The binder covers a helix rich in charged and polar side chains, along with neighbouring patches, on an archaeal transcriptional regulator of the Lrp/AsnC family. It is an antibody Fv, made of a VH and a VL domain.

Target sequence: MIDGTDKAIIQILEDNARASFLDVAKQLKISESTARKRIHNLESEGIIKKYSAIIEPVKVGYGSVALVGIDVISERFLSVAKALTEFDNVKFVATCTGDHMLMVEIWMEKPYELRNFISEKIAKLEGVIRTCPAIINEKLKG

Starting antibody: VH: QVQLVQSGAEVKKPGASVKVSCKASGYTDTDIIISWVRQAPGQGLEWMGWIILKNGNTNYAQKLQGRVTMTTDTSTSTAYMELRSLRSDDTAVYYCARRIGPISQFFLLWGRGTLVTVSS VL: DIQMTQSPSSVSASVGDRVTITCRASQGIKDELAWYQQKPGKAPKLLIYAADLLKSGVPSRFSGSGSGTDFTLTISSLQPEDFATYYCQQGDEEPLTFGGGTKVEIK

Modelled complex:
């Protein structure tokens, strides 16, 4: 169970993962030792999983980004999910309810390459029934 | 959580190499840091380095640089530690251990250990 | 490298005794210290991290204290299952280093 101080720490790190223990402490008017111990506990409990940068894809050469819904036969679900996590250009993989069983975000340099990756790499995984791409024009948040 | 399953004991001659495996069982978050720590018979613990299971990024203890290679197989969720040019003072139990996290450099979960004996 | 010095190297004690083990770092490590218990033929088990944070499931008779360079592990009332070797480990900077161990034996 996390408390209000823990929630405030999480929000600070979500806004700036490079915030030091001292920065966190100053913002919350707590000791640096308290901030450090709280963050250690958040990692130990699995609440903070990792620290990452949020990258603008087009500025690093990825001109084509899509969310792709994927439907899979039941007996192949785990193997397809695992295979999807192994592509470097697949930036997240989630199991879902609703219209699709899996959702992924794919980054590619060019639109043709994105379409080819979906058709030749994803759709050809054994057990994949359907792929439903949605091209991302602009991420307004995230 | 993740259970760490290590390969069995090995006997090697000086100059040989050994490769120890550590399987992180279960389909869970693969952004975990696997550290390797060894313990010579009747002695204390020595940190050897770490590898990130998901992407294979490594950092090795300076004294082992050049002799150690750590790798991963993400399809089996397995980390490997290879130590080359073995010497008798490399005889130890080799543990893999999950580090709590990127900031928390403490070892939450340990494998059972793999005894490597180097004798002529 | 940060050298970790444990004392004593061994202690003989009876069930019910209070046992205190010390660990000294060669430079300040803030509160970045863990304590492990190791029984013969077994892997170490984490007891305490960040100097005084008790790992979930560890009995409350174990406690840690200290900061900077001087740290202690206290077992308030020794139980039969506590006869083991105890190690400290600094997590402040790589290479991560361990103390030499303290063996707690039955008197």

The structures and binding effects described here are model predictions, and experiments might show otherwise. Numbering runs sequentially along each chain, with no antibody numbering scheme. Antibody residues are marked VH or VL, and unmarked residues belong to the target.

What does VL Y49R do to the starting design? This framework tyrosine lies against H40 and S44 and hydrogen-bonds to N41 and S44. The mutation is predicted to be strongly deleterious, and the model cannot place the antibody with confidence. Arginine also offers hydrogen bonds, but its flexible, charged side chain is probably a poor substitute for a flat ring resting on the helix.

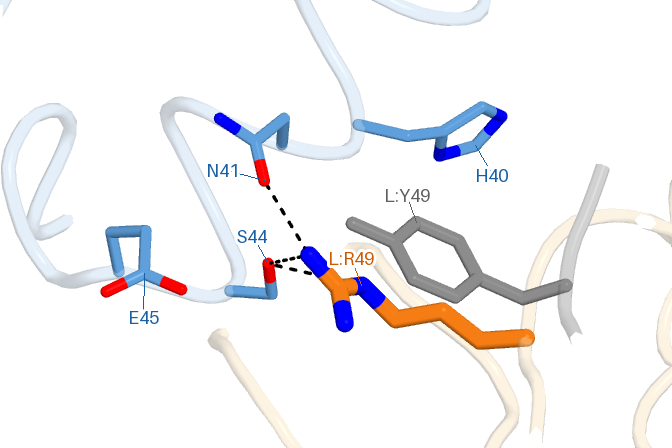
VL Y49R near H40, N41, S44 and E45, with the old side chain in gray, the new one in orange and target residues in blue. These views use one predicted model apiece and draw its polar contacts as dashes; the description keeps to bonds found in a majority of the models.

How does VH P102D fare, in CDR-H3, where the proline packs against Y51? The variant is far less likely to bind, by the model, and no reliable pose emerges. Proline stiffens the loop and gives the target's tyrosine a nonpolar surface, so aspartate may cost both shape and packing.

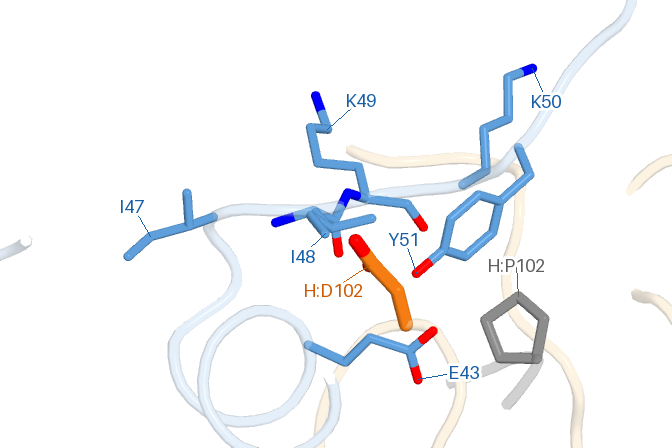
VH P102D laid onto the earlier pose, near E43, K49, K50 and Y51.

What happens when VH I100K is paired with VL L53Y? The CDR-H3 isoleucine touches E43 and S44, and the CDR-L2 leucine rests on K37. Predicted binding is sharply reduced, and the complex is left uncertain. A lysine near E43 looks attractive on paper, but burying its charge could be costly, and the tyrosine could crowd K37. The trial cannot separate the two.

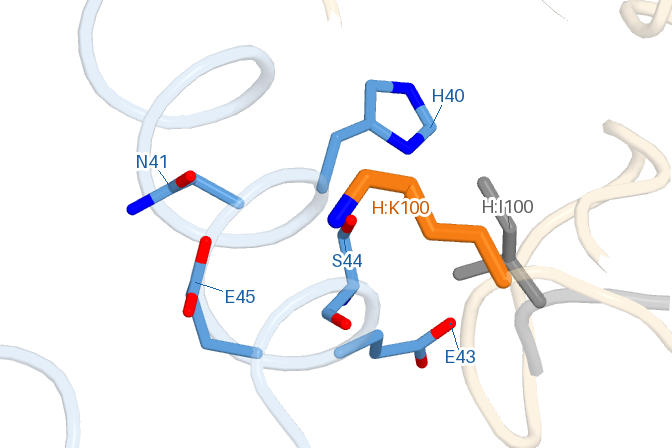
VH I100K laid onto the earlier pose, near H40, E43 and S44.

What comes of combining VL E32L with VL Y49N? The CDR-L1 glutamate packs on R36, forms a salt bridge with it and hydrogen-bonds to H40, while the tyrosine covers H40 and S44 and bonds to N41 and S44. This is expected to be a much weaker binder, with no dependable pose. Leucine cannot make the glutamate's polar bonds and asparagine has no ring, so either loss might be enough.

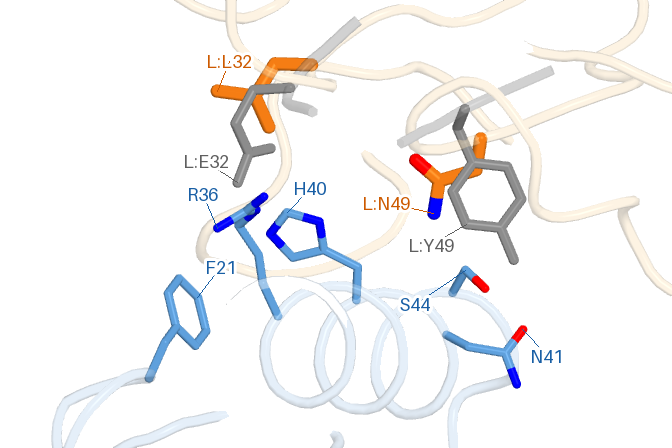
VL Y49N and VL E32L, with R36, H40, N41 and S44.

What about VL K30Q together with VL E32D? Both original CDR-L1 residues lie against R36, and the glutamate also holds its salt bridge and its bond to H40. The pair is predicted to be highly deleterious, and the model finds no convincing arrangement. Aspartate keeps the charge but is one carbon shorter, so it may fail to reach both partners. The lysine replacement could also contribute.

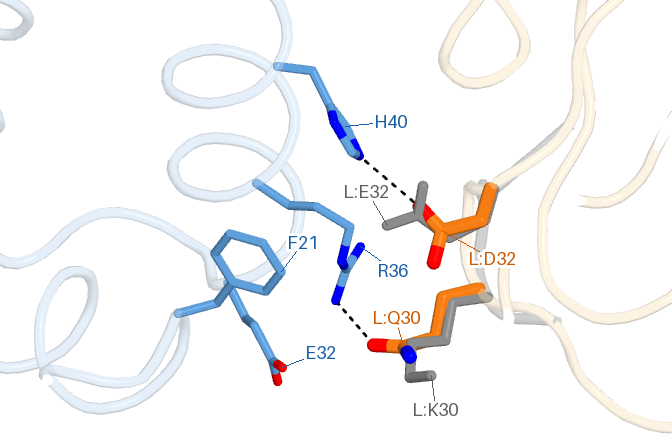
VL E32D and VL K30Q, with F21, R36 and H40.

How does the design respond to VH D29Y, at a CDR-H1 aspartate that forms a salt bridge with K49? Predicted binding is essentially unchanged, and the mutation is not kept. The tyrosine packs on K82 and T85 instead. Elsewhere, VH K54 is no longer close to the like charge of K50, and VH S104 loses its packing on H40. These gains and losses may roughly cancel.

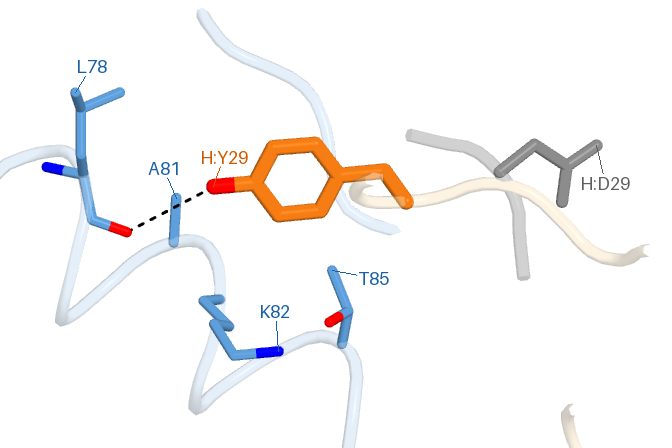
VH D29Y near L78, A81, K82 and T85, with the old binder laid onto the new pose.

What is the effect of VH S104L? This CDR-H3 serine sits against H40 and E43, hydrogen-bonds to both and makes a backbone hydrogen bond with E43 too. By the model, the variant is much less likely to bind, and its position on the target is unresolved. Leucine removes the hydroxyl and adds bulk in what seems to be a tight polar site.

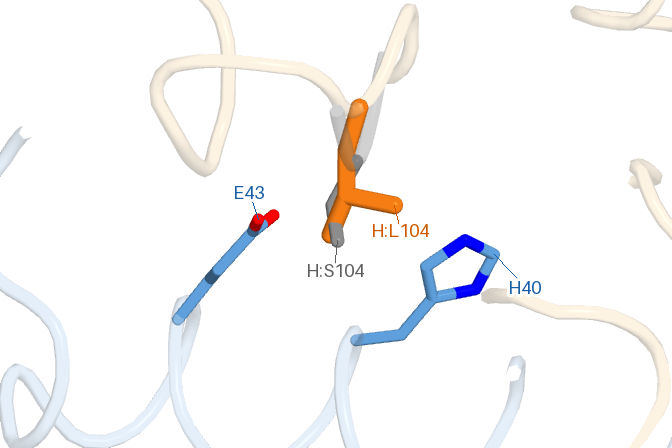
VH S104L beside H40 and E43.

What does VH I100M bring, where the isoleucine packs on E43 and S44? The mutation is predicted to be beneficial, and this becomes the best design so far. Methionine keeps only the S44 contact, but VH F106 now packs on H40. An unbranched, flexible side chain may let the loop settle more comfortably against the helix.

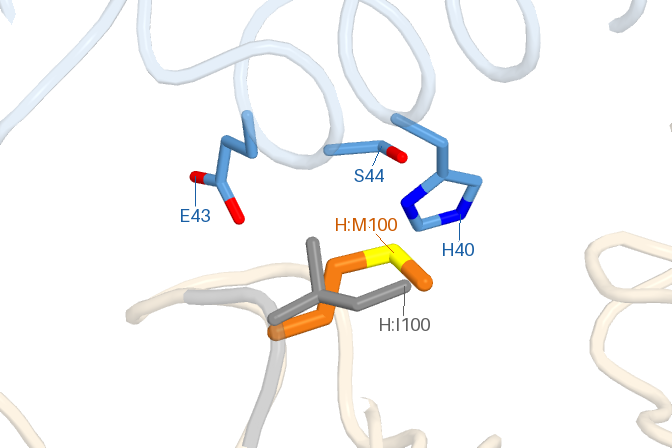
VH I100M with H40, E43 and S44.

With VH M100 in place, how does VL Y49D fare? Here the tyrosine packs on H40 and S44 and hydrogen-bonds to N41. Predicted binding is greatly reduced, and no pose can be trusted. Since both a positive and a negative replacement fare badly, the missing ring is a likelier explanation than the sign of the charge.

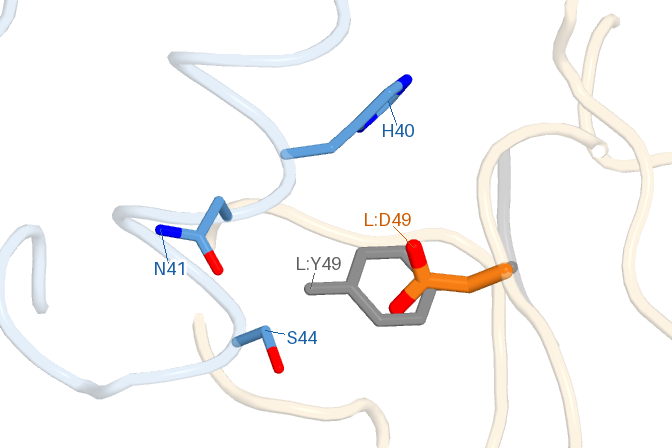
VL Y49D laid onto the earlier pose, near H40, N41 and S44.

And what of VL Y49F, at the same tyrosine, with its packing on H40 and S44 and its bond to N41? The variant is expected to be a stronger binder and takes over as the best design so far. Phenylalanine gives up the hydrogen bond and packs on H40, N41 and S44. The ring appears to be what counts, and the hydroxyl's bond may not repay the cost of taking it out of water.

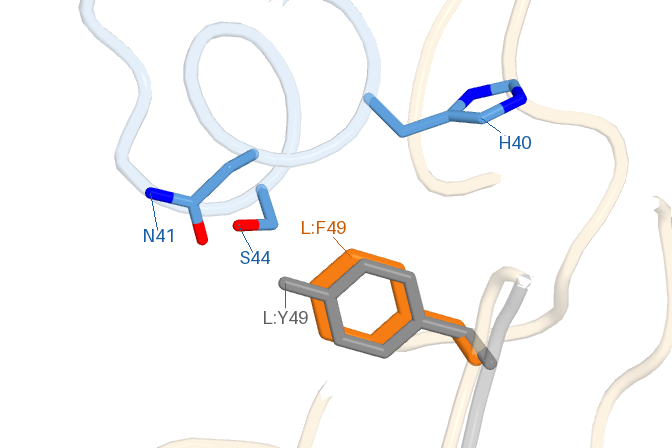
VL Y49F with H40, N41 and S44.

What changes with VH I103R? This CDR-H3 isoleucine lies against F21 and Y51 and makes a backbone hydrogen bond with E43. The mutation is predicted to be neutral and is not adopted in this trial. Arginine preserves those contacts and adds hydrogen bonds to the backbone of A17 and A19. Its long stem can apparently stand in for isoleucine, while the new bonds may only offset the cost of partly burying a charge.

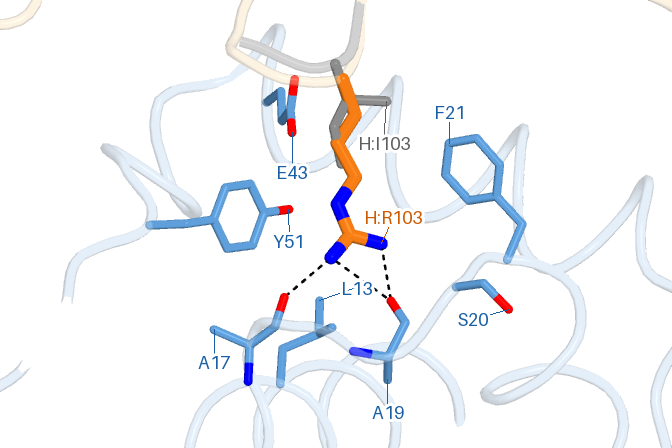
VH I103R with A17, A19, F21, E43 and Y51.

How does VH S104L behave now that VH M100 and VL F49 are present? The serine still packs on and hydrogen-bonds to H40 and E43. Once again the variant is far less likely to bind, by the model, and lacks a credible pose. The same result in two backgrounds strengthens the inference that this site needs something small and polar.

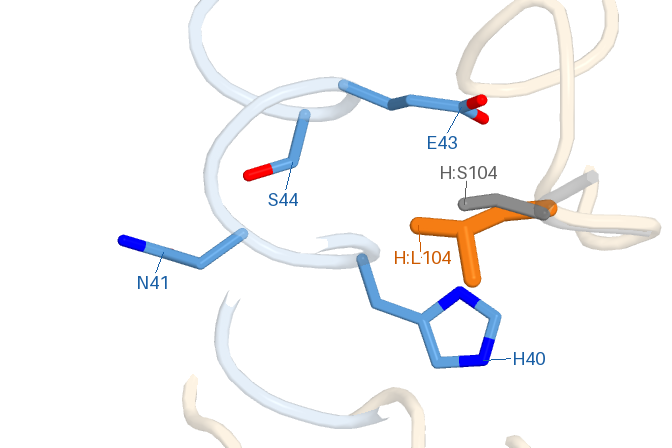
VH S104L laid onto the earlier pose, near H40, N41, E43 and S44.

What follows from VH Y27H combined with VL E32Y? The CDR-H1 tyrosine touches A81 and K82, and the glutamate packs on R36 and H40 and hydrogen-bonds to H40. The combination is expected to be a far weaker binder, and the model settles on no clear complex. Every variant that replaces VL E32 has fared badly, which suggests that its charge and reach matter, but each carries a second mutation that could be responsible.

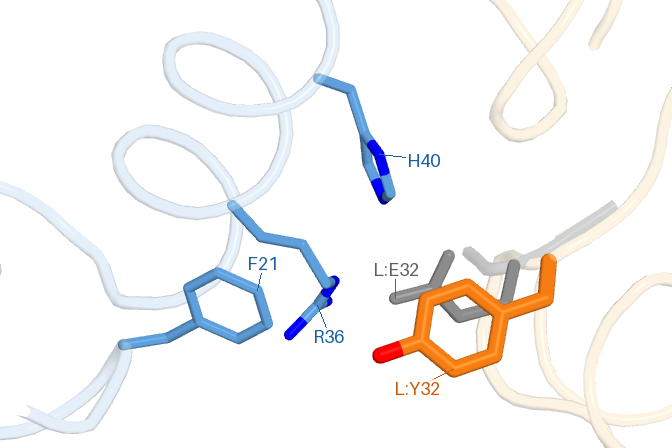
VL E32Y with F21, R36 and H40.

How do VH D29S and VL F49Y work together? In the best design so far, the aspartate only grazes K49, and the phenylalanine rests on H40, N41 and S44. Predicted binding is reduced, so neither is kept. The serine has no lasting contact with the target, while the tyrosine keeps the packing and regains its bond to N41. This fits the earlier preference for phenylalanine, though the serine may share the blame.

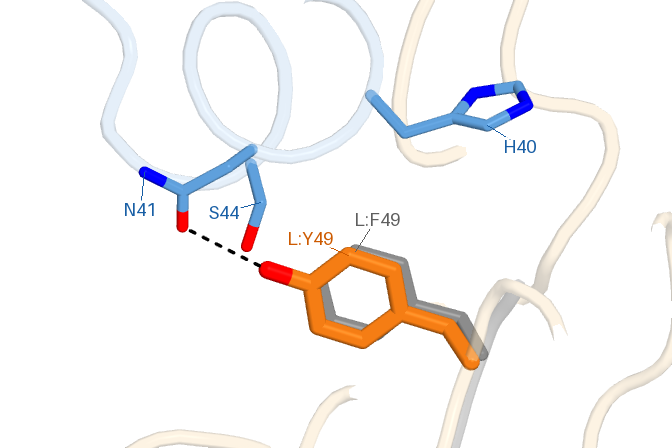
VL F49Y with H40, N41 and S44.

What happens if VH I103R is accompanied by VL D31I? The isoleucine packs on F21 and Y51 and has its backbone bond with E43. The CDR-L1 aspartate hydrogen-bonds to S33, forms salt bridges with R36 and K37 and packs on K37. Predicted binding is improved, and both mutations enter the best design so far.

The arginine keeps the old contacts and again reaches the backbone of A17 and A19, while VL I31 packs on S33, R36 and K37. VH D29 regains its salt bridge with K49, and VL K30 comes near the like charge of R36. Because the arginine alone is neutral in the same background, VL D31I seems to make the difference, at least in its company. Exposed salt bridges often yield little, and covering the nonpolar stems of R36 and K37 may be worth more.

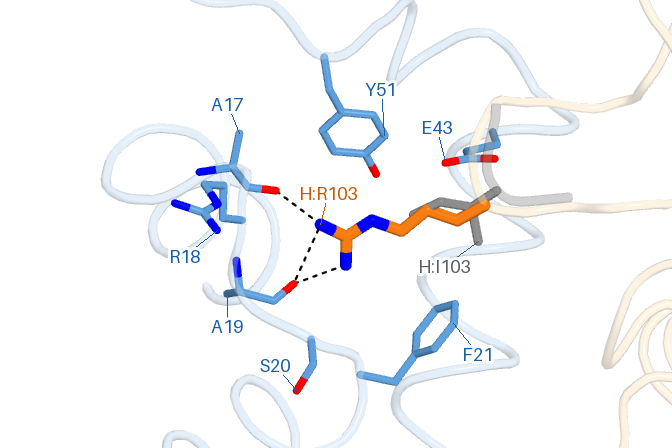
VH I103R with A17, A19, F21, E43 and Y51.

What does VL F49I do, where the ring spans H40, N41 and S44? The mutation is predicted to be deleterious and is dropped. Isoleucine only brushes H40. VL K55 gains a hydrogen bond to S44, but VL A50 no longer packs on H40, nor VH S104 on E43. Being hydrophobic is apparently not enough here without the breadth of a ring.

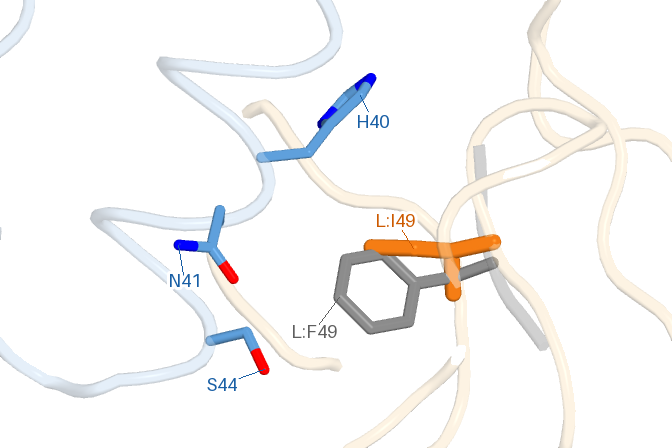
VL F49I with H40, N41 and S44.

The best design overall carries VH I100M, VH I103R, VL D31I and VL Y49F. It is expected to be a much stronger binder than the starting antibody, and its modelled interface is moderately confident.

Final antibody: VH: QVQLVQSGAEVKKPGASVKVSCKASGYTDTDIIISWVRQAPGQGLEWMGWIILKNGNTNYAQKLQGRVTMTTDTSTSTAYMELRSLRSDDTAVYYCARRMGPRSQFFLLWGRGTLVTVSS VL: DIQMTQSPSSVSASVGDRVTITCRASQGIKIELAWYQQKPGKAPKLLIFAADLLKSGVPSRFSGSGSGTDFTLTISSLQPEDFATYYCQQGDEEPLTFGGGTKVEIK

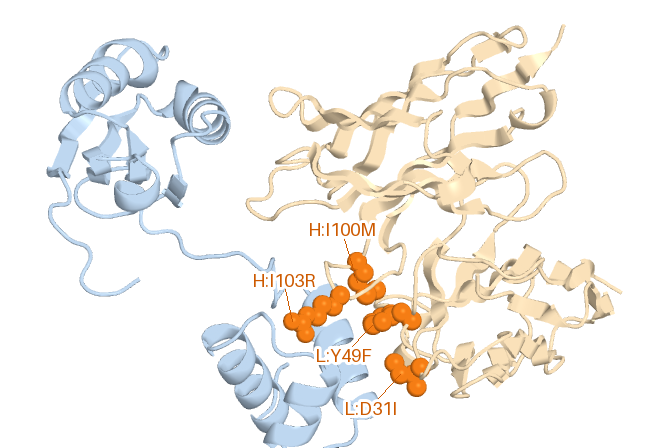
The whole final complex, with the target in pale blue, the binder in pale orange and the side chains that differ from the start as orange spheres.

What, then, does this target want from a binder? The predictions favor close coverage of the helix from S33 to S44, centred on H40. They favor an aromatic ring at VL 49, phenylalanine over tyrosine, and a small hydrogen-bonding serine at VH 104 to meet H40 and E43. They also favor flexible methionine at VH 100 against S44, proline at VH 102 against Y51, and nonpolar isoleucine at VL 31 across S33, R36 and K37. VH 103 accepts isoleucine or arginine against F21 and Y51, though VL I31 is tested only with arginine. Glutamate at VL 32 looks worth keeping for R36 and H40, on evidence from paired mutations alone, while VH 29 tolerates tyrosine in place of aspartate.

The predictions disfavor charged or non-aromatic residues at VL 49, leucine's nonpolar bulk at VH 104 and aspartate at VH 102. Charged as this surface is, they suggest that a well-fitting nonpolar side chain can serve better than a hydrogen bond or salt bridge, provided the polar contacts to H40 and E43 stay intact.